The starting design was an 82-residue minibinder, modelled with two helices lying against the probable tautomerase XF_1725 from Pseudomonadota. All structures and binding outcomes described here were computed, and none was measured.

Target sequence: MPHIIVKIAEGRSQPLKQELADRLAATMMDVLGLDSSAVSVAVEDVPMQDWMQQVYGPDIETAGERLLKRPGYGQLASPPEE

Starting binder sequence: PSEEEAEEGVEAMEEMMMFHANVVEALKRKGEEKKVKQVEALFQSSGKKMRSIAKANGGVTRAEVLAHFRDFKAKVAKVLAQ

Along the binder's first helix, Val10 rested on target Gly11 and Arg12, and Glu14 formed a salt bridge with that arginine. Binder Met13, Met17, Met18 and Ala21 covered a hydrophobic patch made of target Met48, Trp51, Met52 and Tyr73, while binder Asn22 and Glu25 met the target loop from Tyr73 to Gln75. From the second helix, Phe43 and Gln44 together engaged target Met48 and Gln49, and binder Arg51 paired with target Glu10.

## Round 1: Val10Lys

With Val10Lys, the binder was predicted to grip the target far more loosely than the starting design did. Valine had fitted against target Gly11 and Arg12, whereas the lysine variant could not be placed reliably. A long, positive side chain beside an arginine was probably a poor match.

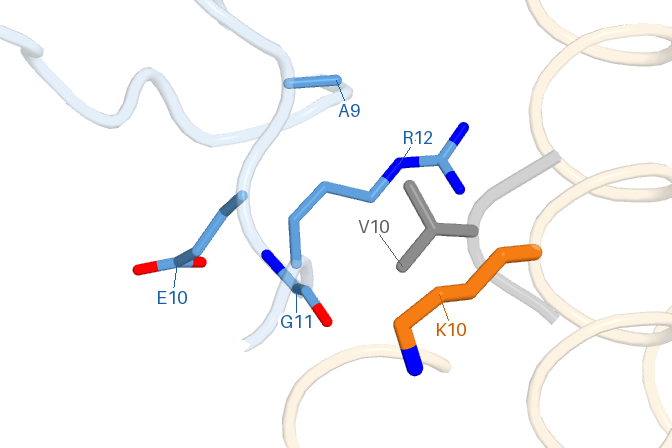
Val10Lys beside target Ala9, Glu10, Gly11 and Arg12, with the old side chain gray, the new one orange and target residues blue. Throughout, dashed lines are the polar contacts of just the one model drawn; only those that persist from model to model count as bonds in the text.

## Round 2: Lys48Ser

The Lys48Ser variant had a predicted affinity similar to that of the current lead, still the starting design. Both residues at this second-helix position only grazed target Gln49, so there seemed little to lose. Lysine stayed.

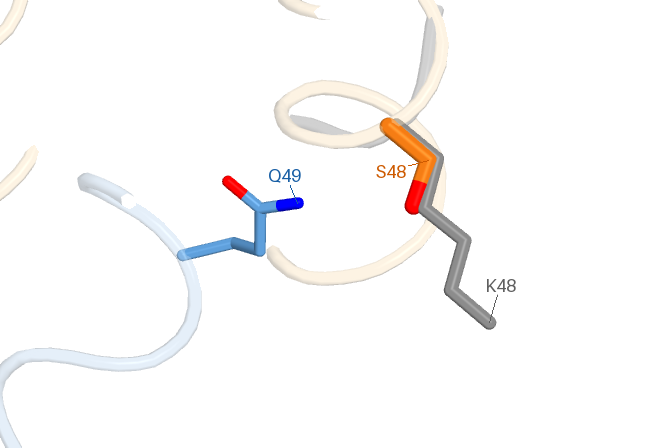
Lys48Ser beside target Gln49.

## Round 3: Glu7Trp

Glu7Trp was predicted to be neutral for binding. On the first helix, glutamate had leaned on target Leu16. Tryptophan instead met target Glu10 and Gly11, with a backbone-to-backbone hydrogen bond to the latter, and binder Lys55 gained a salt bridge to target Glu10. These contacts brought no evident advantage, and the replacement was set aside.

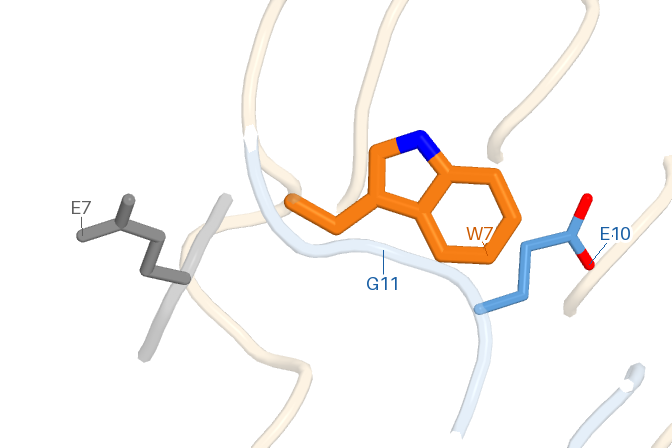
Glu7Trp near target Glu10 and Gly11, with the old binder superimposed on the new pose.

## Round 4: Glu7Gly

Relative to the current lead, Glu7Gly seemed to leave modelled complex formation unaffected. Glycine gave up the contact with target Leu16 and found no lasting substitute, suggesting that this contact mattered little. The lead was unchanged.

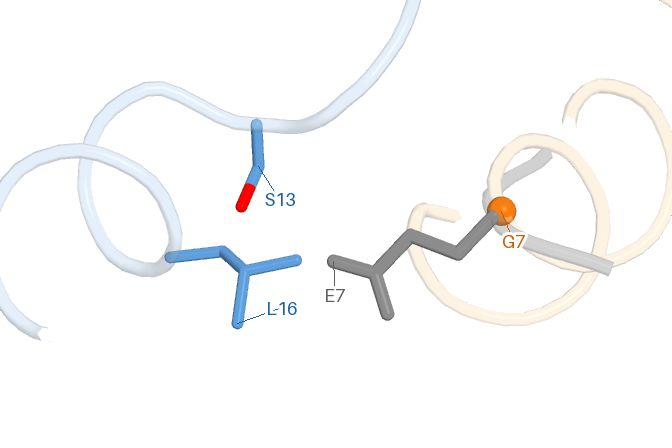
Glu7Gly with target Ser13 and Leu16.

## Round 5: Glu25Leu

When Glu25Leu was introduced, predicted binding held steady. Glutamate had reached from the first helix to target Gly74 and Gln75. Leucine kept only the Gln75 contact, and binder Asn22 lost its hydrogen bond to the target Gly74 backbone. Gains and losses may have cancelled, and leucine was not kept.

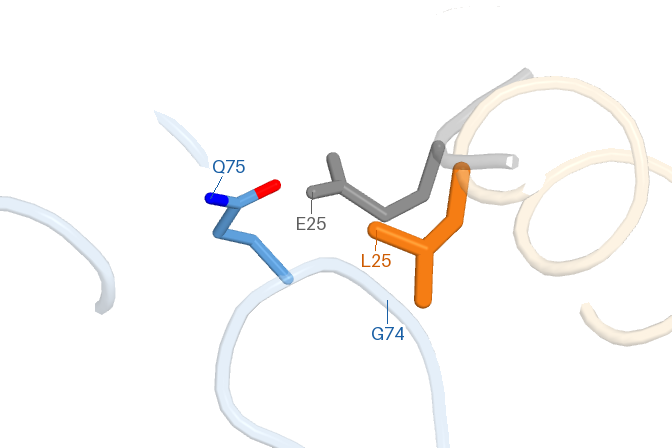
Glu25Leu beside target Gly74 and Gln75.

## Round 6: Val10Trp

Once Val10Trp was made, the expected grip was far looser than the current lead's. Valine's fit against target Gly11 and Arg12 gave way to a complex with no dependable arrangement. The indole was probably too bulky for a position so near the loop.

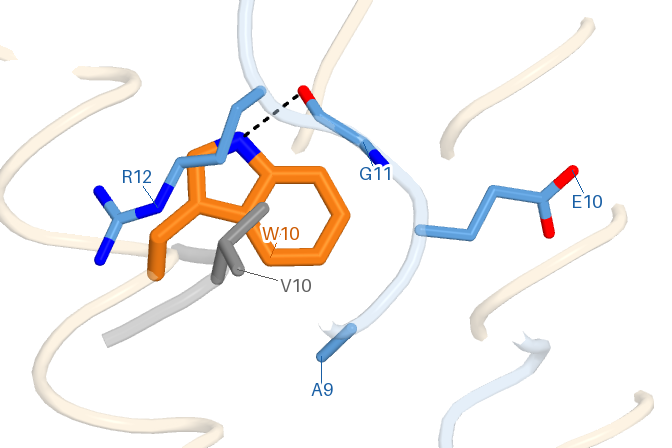
Val10Trp with target Ala9, Glu10, Gly11 and Arg12.

## Round 7: Glu3Leu

For Glu3Leu, computed affinity was about level with the current lead's. Near the start of the first helix, glutamate and leucine each only brushed target Ser13, which may explain why the charge made little difference. Glutamate stayed.

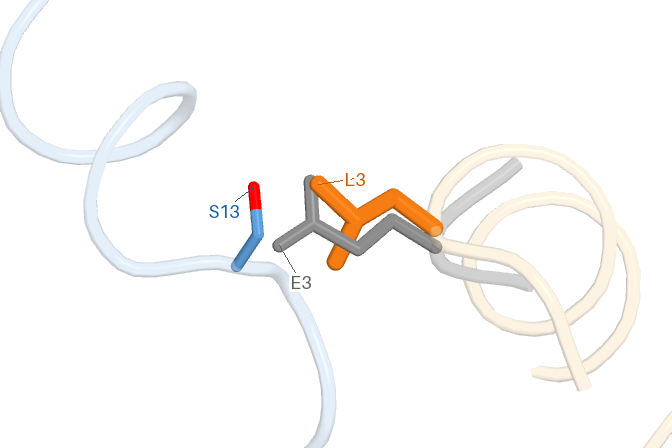
Glu3Leu near target Ser13.

## Round 8: Arg29Asn

Applied to this binder, Arg29Asn was predicted neither to help nor to hinder binding. Both side chains made only glancing contact with target Gln75, so this first-helix position appeared peripheral. The replacement was not carried forward.

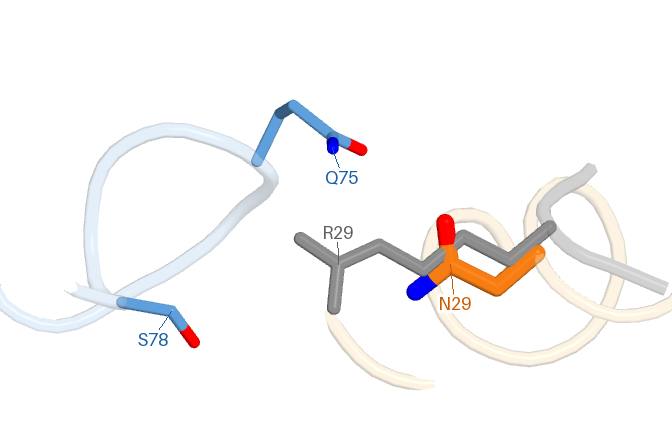
Arg29Asn with target Gln75 and Ser78.

## Round 9: Glu14His

Glu14His appeared to have little effect on modelled complex formation. Glutamate had contacted target Ala9 and formed a salt bridge with target Arg12, while histidine scarcely reached either. Binder Met17 also left target Tyr73, but binder Glu7 gained a hydrogen bond to the target Ser13 backbone, perhaps compensating. The current lead stood.

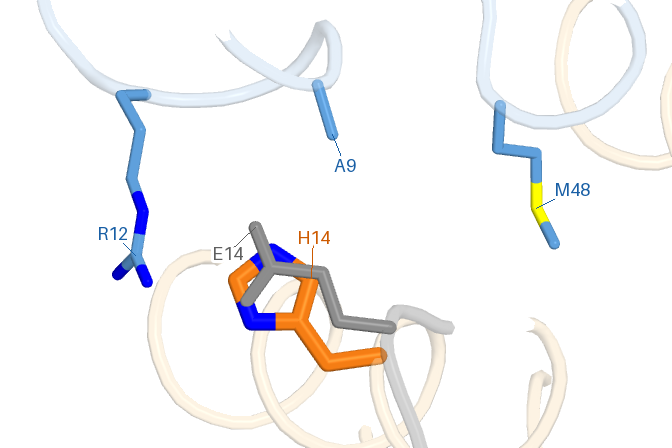
Glu14His among target Ala9, Arg12 and Met48.

## Round 10: Met50Ile

When Met50Ile was introduced, predicted binding improved. Methionine on the second helix had made no persistent target contact, whereas isoleucine settled against target Met48, as did binder Met16. Binder Met17 took over target Ala9 from binder Glu14, and binder Ala21 replaced Met17 against target Tyr73. The branched side chain may have helped both helices seat on the hydrophobic patch. This variant became the current lead.

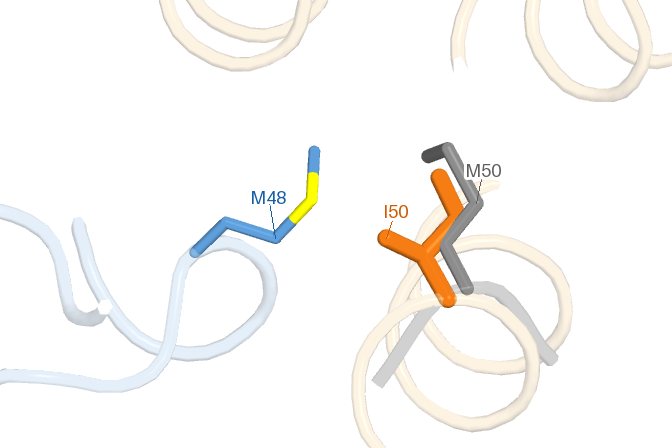
Met50Ile beside target Met48.

## Round 11: Gly47Leu

With Gly47Leu in place, the binder was predicted to hold the target much more loosely than the current lead did. Glycine on the second helix had just skirted target Met48 and Gln49, and leucine pressed on Gln49. Binder Met16 and Phe43 lost target Met48, and binder Met17 lost target Ala9, although binder Glu3 and Glu14 gained contacts. Glycine probably left room for close approach, and it was retained.

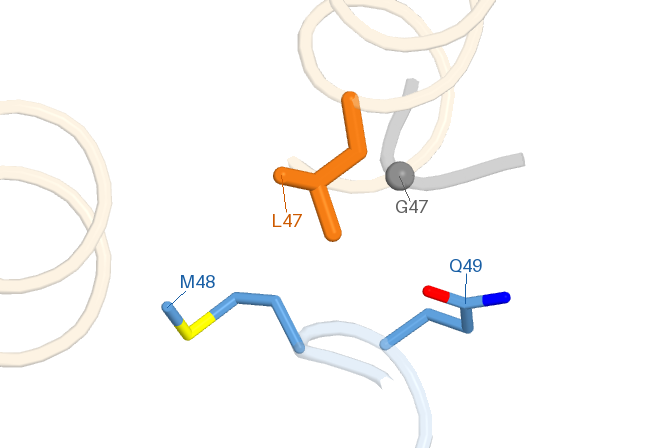
Gly47Leu next to target Met48 and Gln49.

## Round 12: Val10Glu

The Val10Glu variant had lower predicted affinity than the current lead. Like valine, glutamate lay against target Gly11 and Arg12, but the lead's salt bridge from binder Glu7 to target Arg12 disappeared. The new carboxylate may have been partly shielded from water without gaining a salt bridge of its own. Valine stayed.

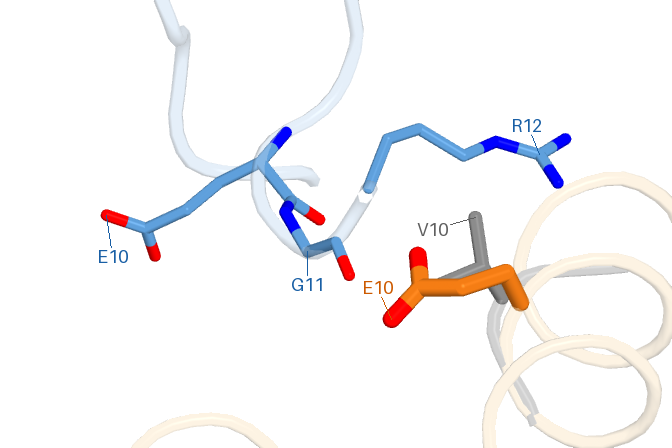
Binder Val10Glu beside target Glu10, Gly11 and Arg12.

## Round 13: Arg51Tyr

Arg51Tyr was predicted to be detrimental to binding. Tyrosine preserved arginine's packing against target Glu10 and Pro47 but could not form its salt bridge to Glu10. A new hydrogen bond from binder Glu3 to target Ser13 apparently did not make up for the lost charge pair, and arginine was kept.

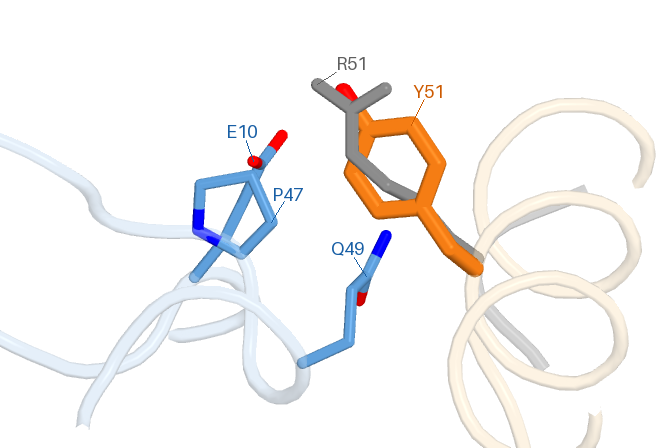
Arg51Tyr with target Glu10, Pro47 and Gln49.

## Round 14: Ala21Leu

Relative to the current lead, Ala21Leu seemed to disfavor the modelled complex. Leucine kept alanine's contacts with target Met52 and Tyr73 and added target Tyr56. Binder His20 reached target Met52 and binder Glu3 engaged target Ser13, while binder Glu7 lost its salt bridge to target Arg12. Such distant changes suggested that the extra bulk had shifted the first helix. Alanine stayed.

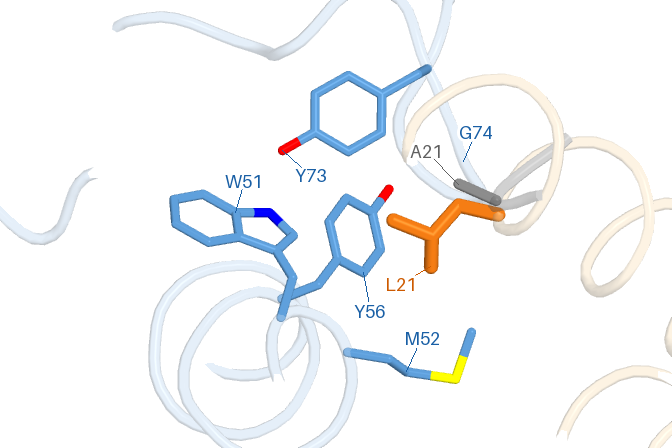
Ala21Leu among target Trp51, Met52, Tyr56, Tyr73 and Gly74.

## Round 15: Ala54Met

On adding Ala54Met to the current lead, computed binding strengthened. Alanine on the second helix had no stable target contact, but methionine extended to target Glu10. Its flexible, uncharged chain plausibly added packing at the edge of the interface. The replacement was carried forward with Met50Ile.

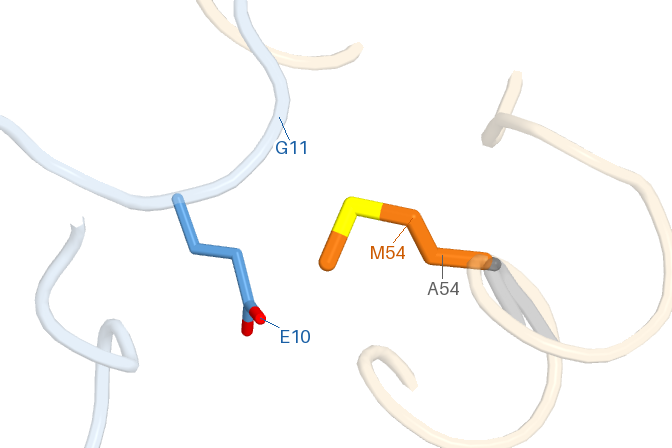
Ala54Met near target Glu10 and Gly11.

## Round 16: Phe43Asn

Once Phe43Asn was made, the predicted grip was looser than the current lead's. Phenylalanine had covered target Met48 and Gln49, whereas asparagine offered a hydrogen bond to the Gln49 backbone. Binder Ile50 lost target Met48, binder Lys48 lost target Gln49, and target Ala9 passed from binder Met17 to Glu14. The polar bond seemed a poor trade for hydrophobic packing, and phenylalanine stayed.

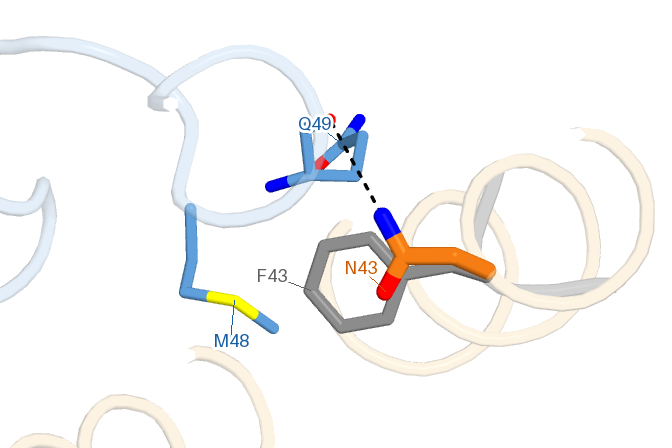
Phe43Asn beside target Met48 and Gln49.

## Round 17: Met54Lys

For Met54Lys, predicted affinity was far below the current lead's. Lysine exchanged methionine's packing against target Glu10 for a salt bridge and a hydrogen bond to that residue's backbone, while binder Lys48 lost target Gln49. The contacts did not explain so large a drop, though stripping water from the new charge may have been costly. Methionine was retained.

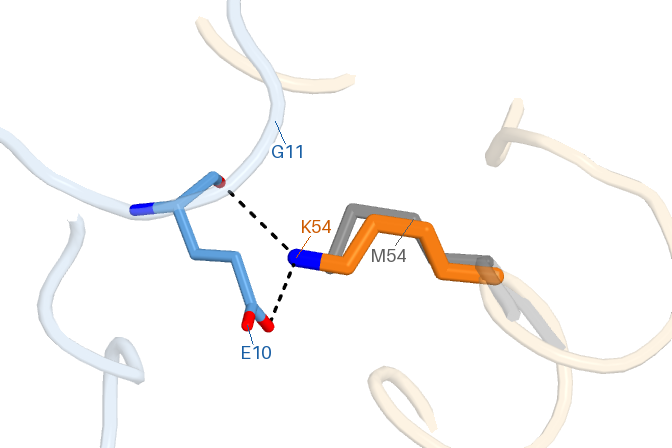
Met54Lys with target Glu10 and Gly11.

## Round 18: Glu25Ala

Glu25Ala was predicted to benefit binding. Alanine kept glutamate's contacts with target Gly74 and Gln75, and binder Asn22 regained packing against target Tyr73. A small, neutral side chain may have let the helix nestle against this loop in a way that neither glutamate nor leucine allowed. This variant became the current lead.

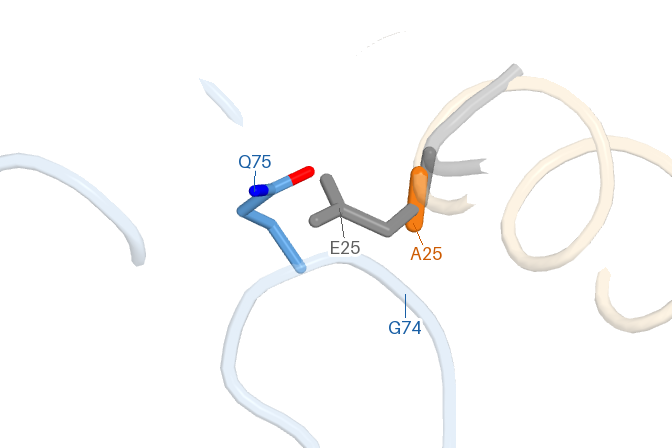
Glu25Ala beside target Gly74 and Gln75.

## Round 19: Ala21Phe

Compared with the current lead, Ala21Phe appeared to strongly disfavor complex formation in the model. The ring added target Trp51 to alanine's contacts with target Met52 and Tyr73. Together with the leucine result, this suggested a tight space in which greater bulk cost more. Alanine was kept.

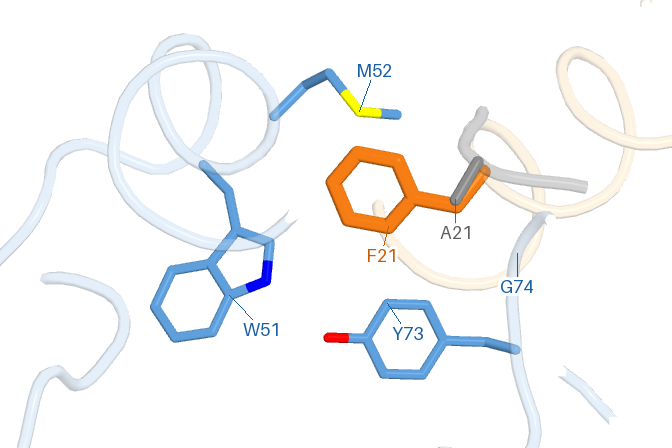
Ala21Phe among target Trp51, Met52, Tyr73 and Gly74.

## The final design

The best design overall combined Glu25Ala, Met50Ile and Ala54Met. It was predicted to bind far better than the start, with a confidently modelled interface.

Final binder sequence: PSEEEAEEGVEAMEEMMMFHANVVAALKRKGEEKKVKQVEALFQSSGKKIRSIMKANGGVTRAEVLAHFRDFKAKVAKVLAQ

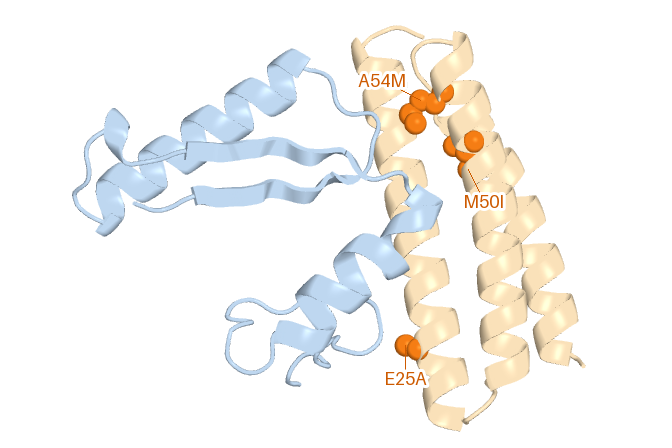
The whole final complex, with the target pale blue, the binder pale orange and side chains that differ from the start as orange spheres.

## What the predictions favored

The predictions favored a hydrophobic binder face over target Met48, Trp51, Met52 and Tyr73. Binder Met13, Met16, Met17, Phe43 and Ile50 surrounded target Met48, with an aromatic ring preferred to asparagine at position 43 and isoleucine to methionine at 50. Close approach appeared to need compact binder residues: Val10, Ala21, Ala25 and Gly47.

Beside target Glu10, the favored combination was a positive Arg51 and an uncharged Met54 on the binder. Binder Asn22 and Gln44 supplied hydrogen bonds to the target backbone, though neither was varied, while binder positions 3, 7, 14, 29 and 48 tolerated the replacements tried.

The changes to avoid were added bulk at binder positions 10, 21 and 47, either charge at 10, lysine at 54, and loss of the ring at 43 or the charge at 51. Extra contacts alone were a poor guide to predicted affinity, which seemed to depend more on each side chain fitting the space available.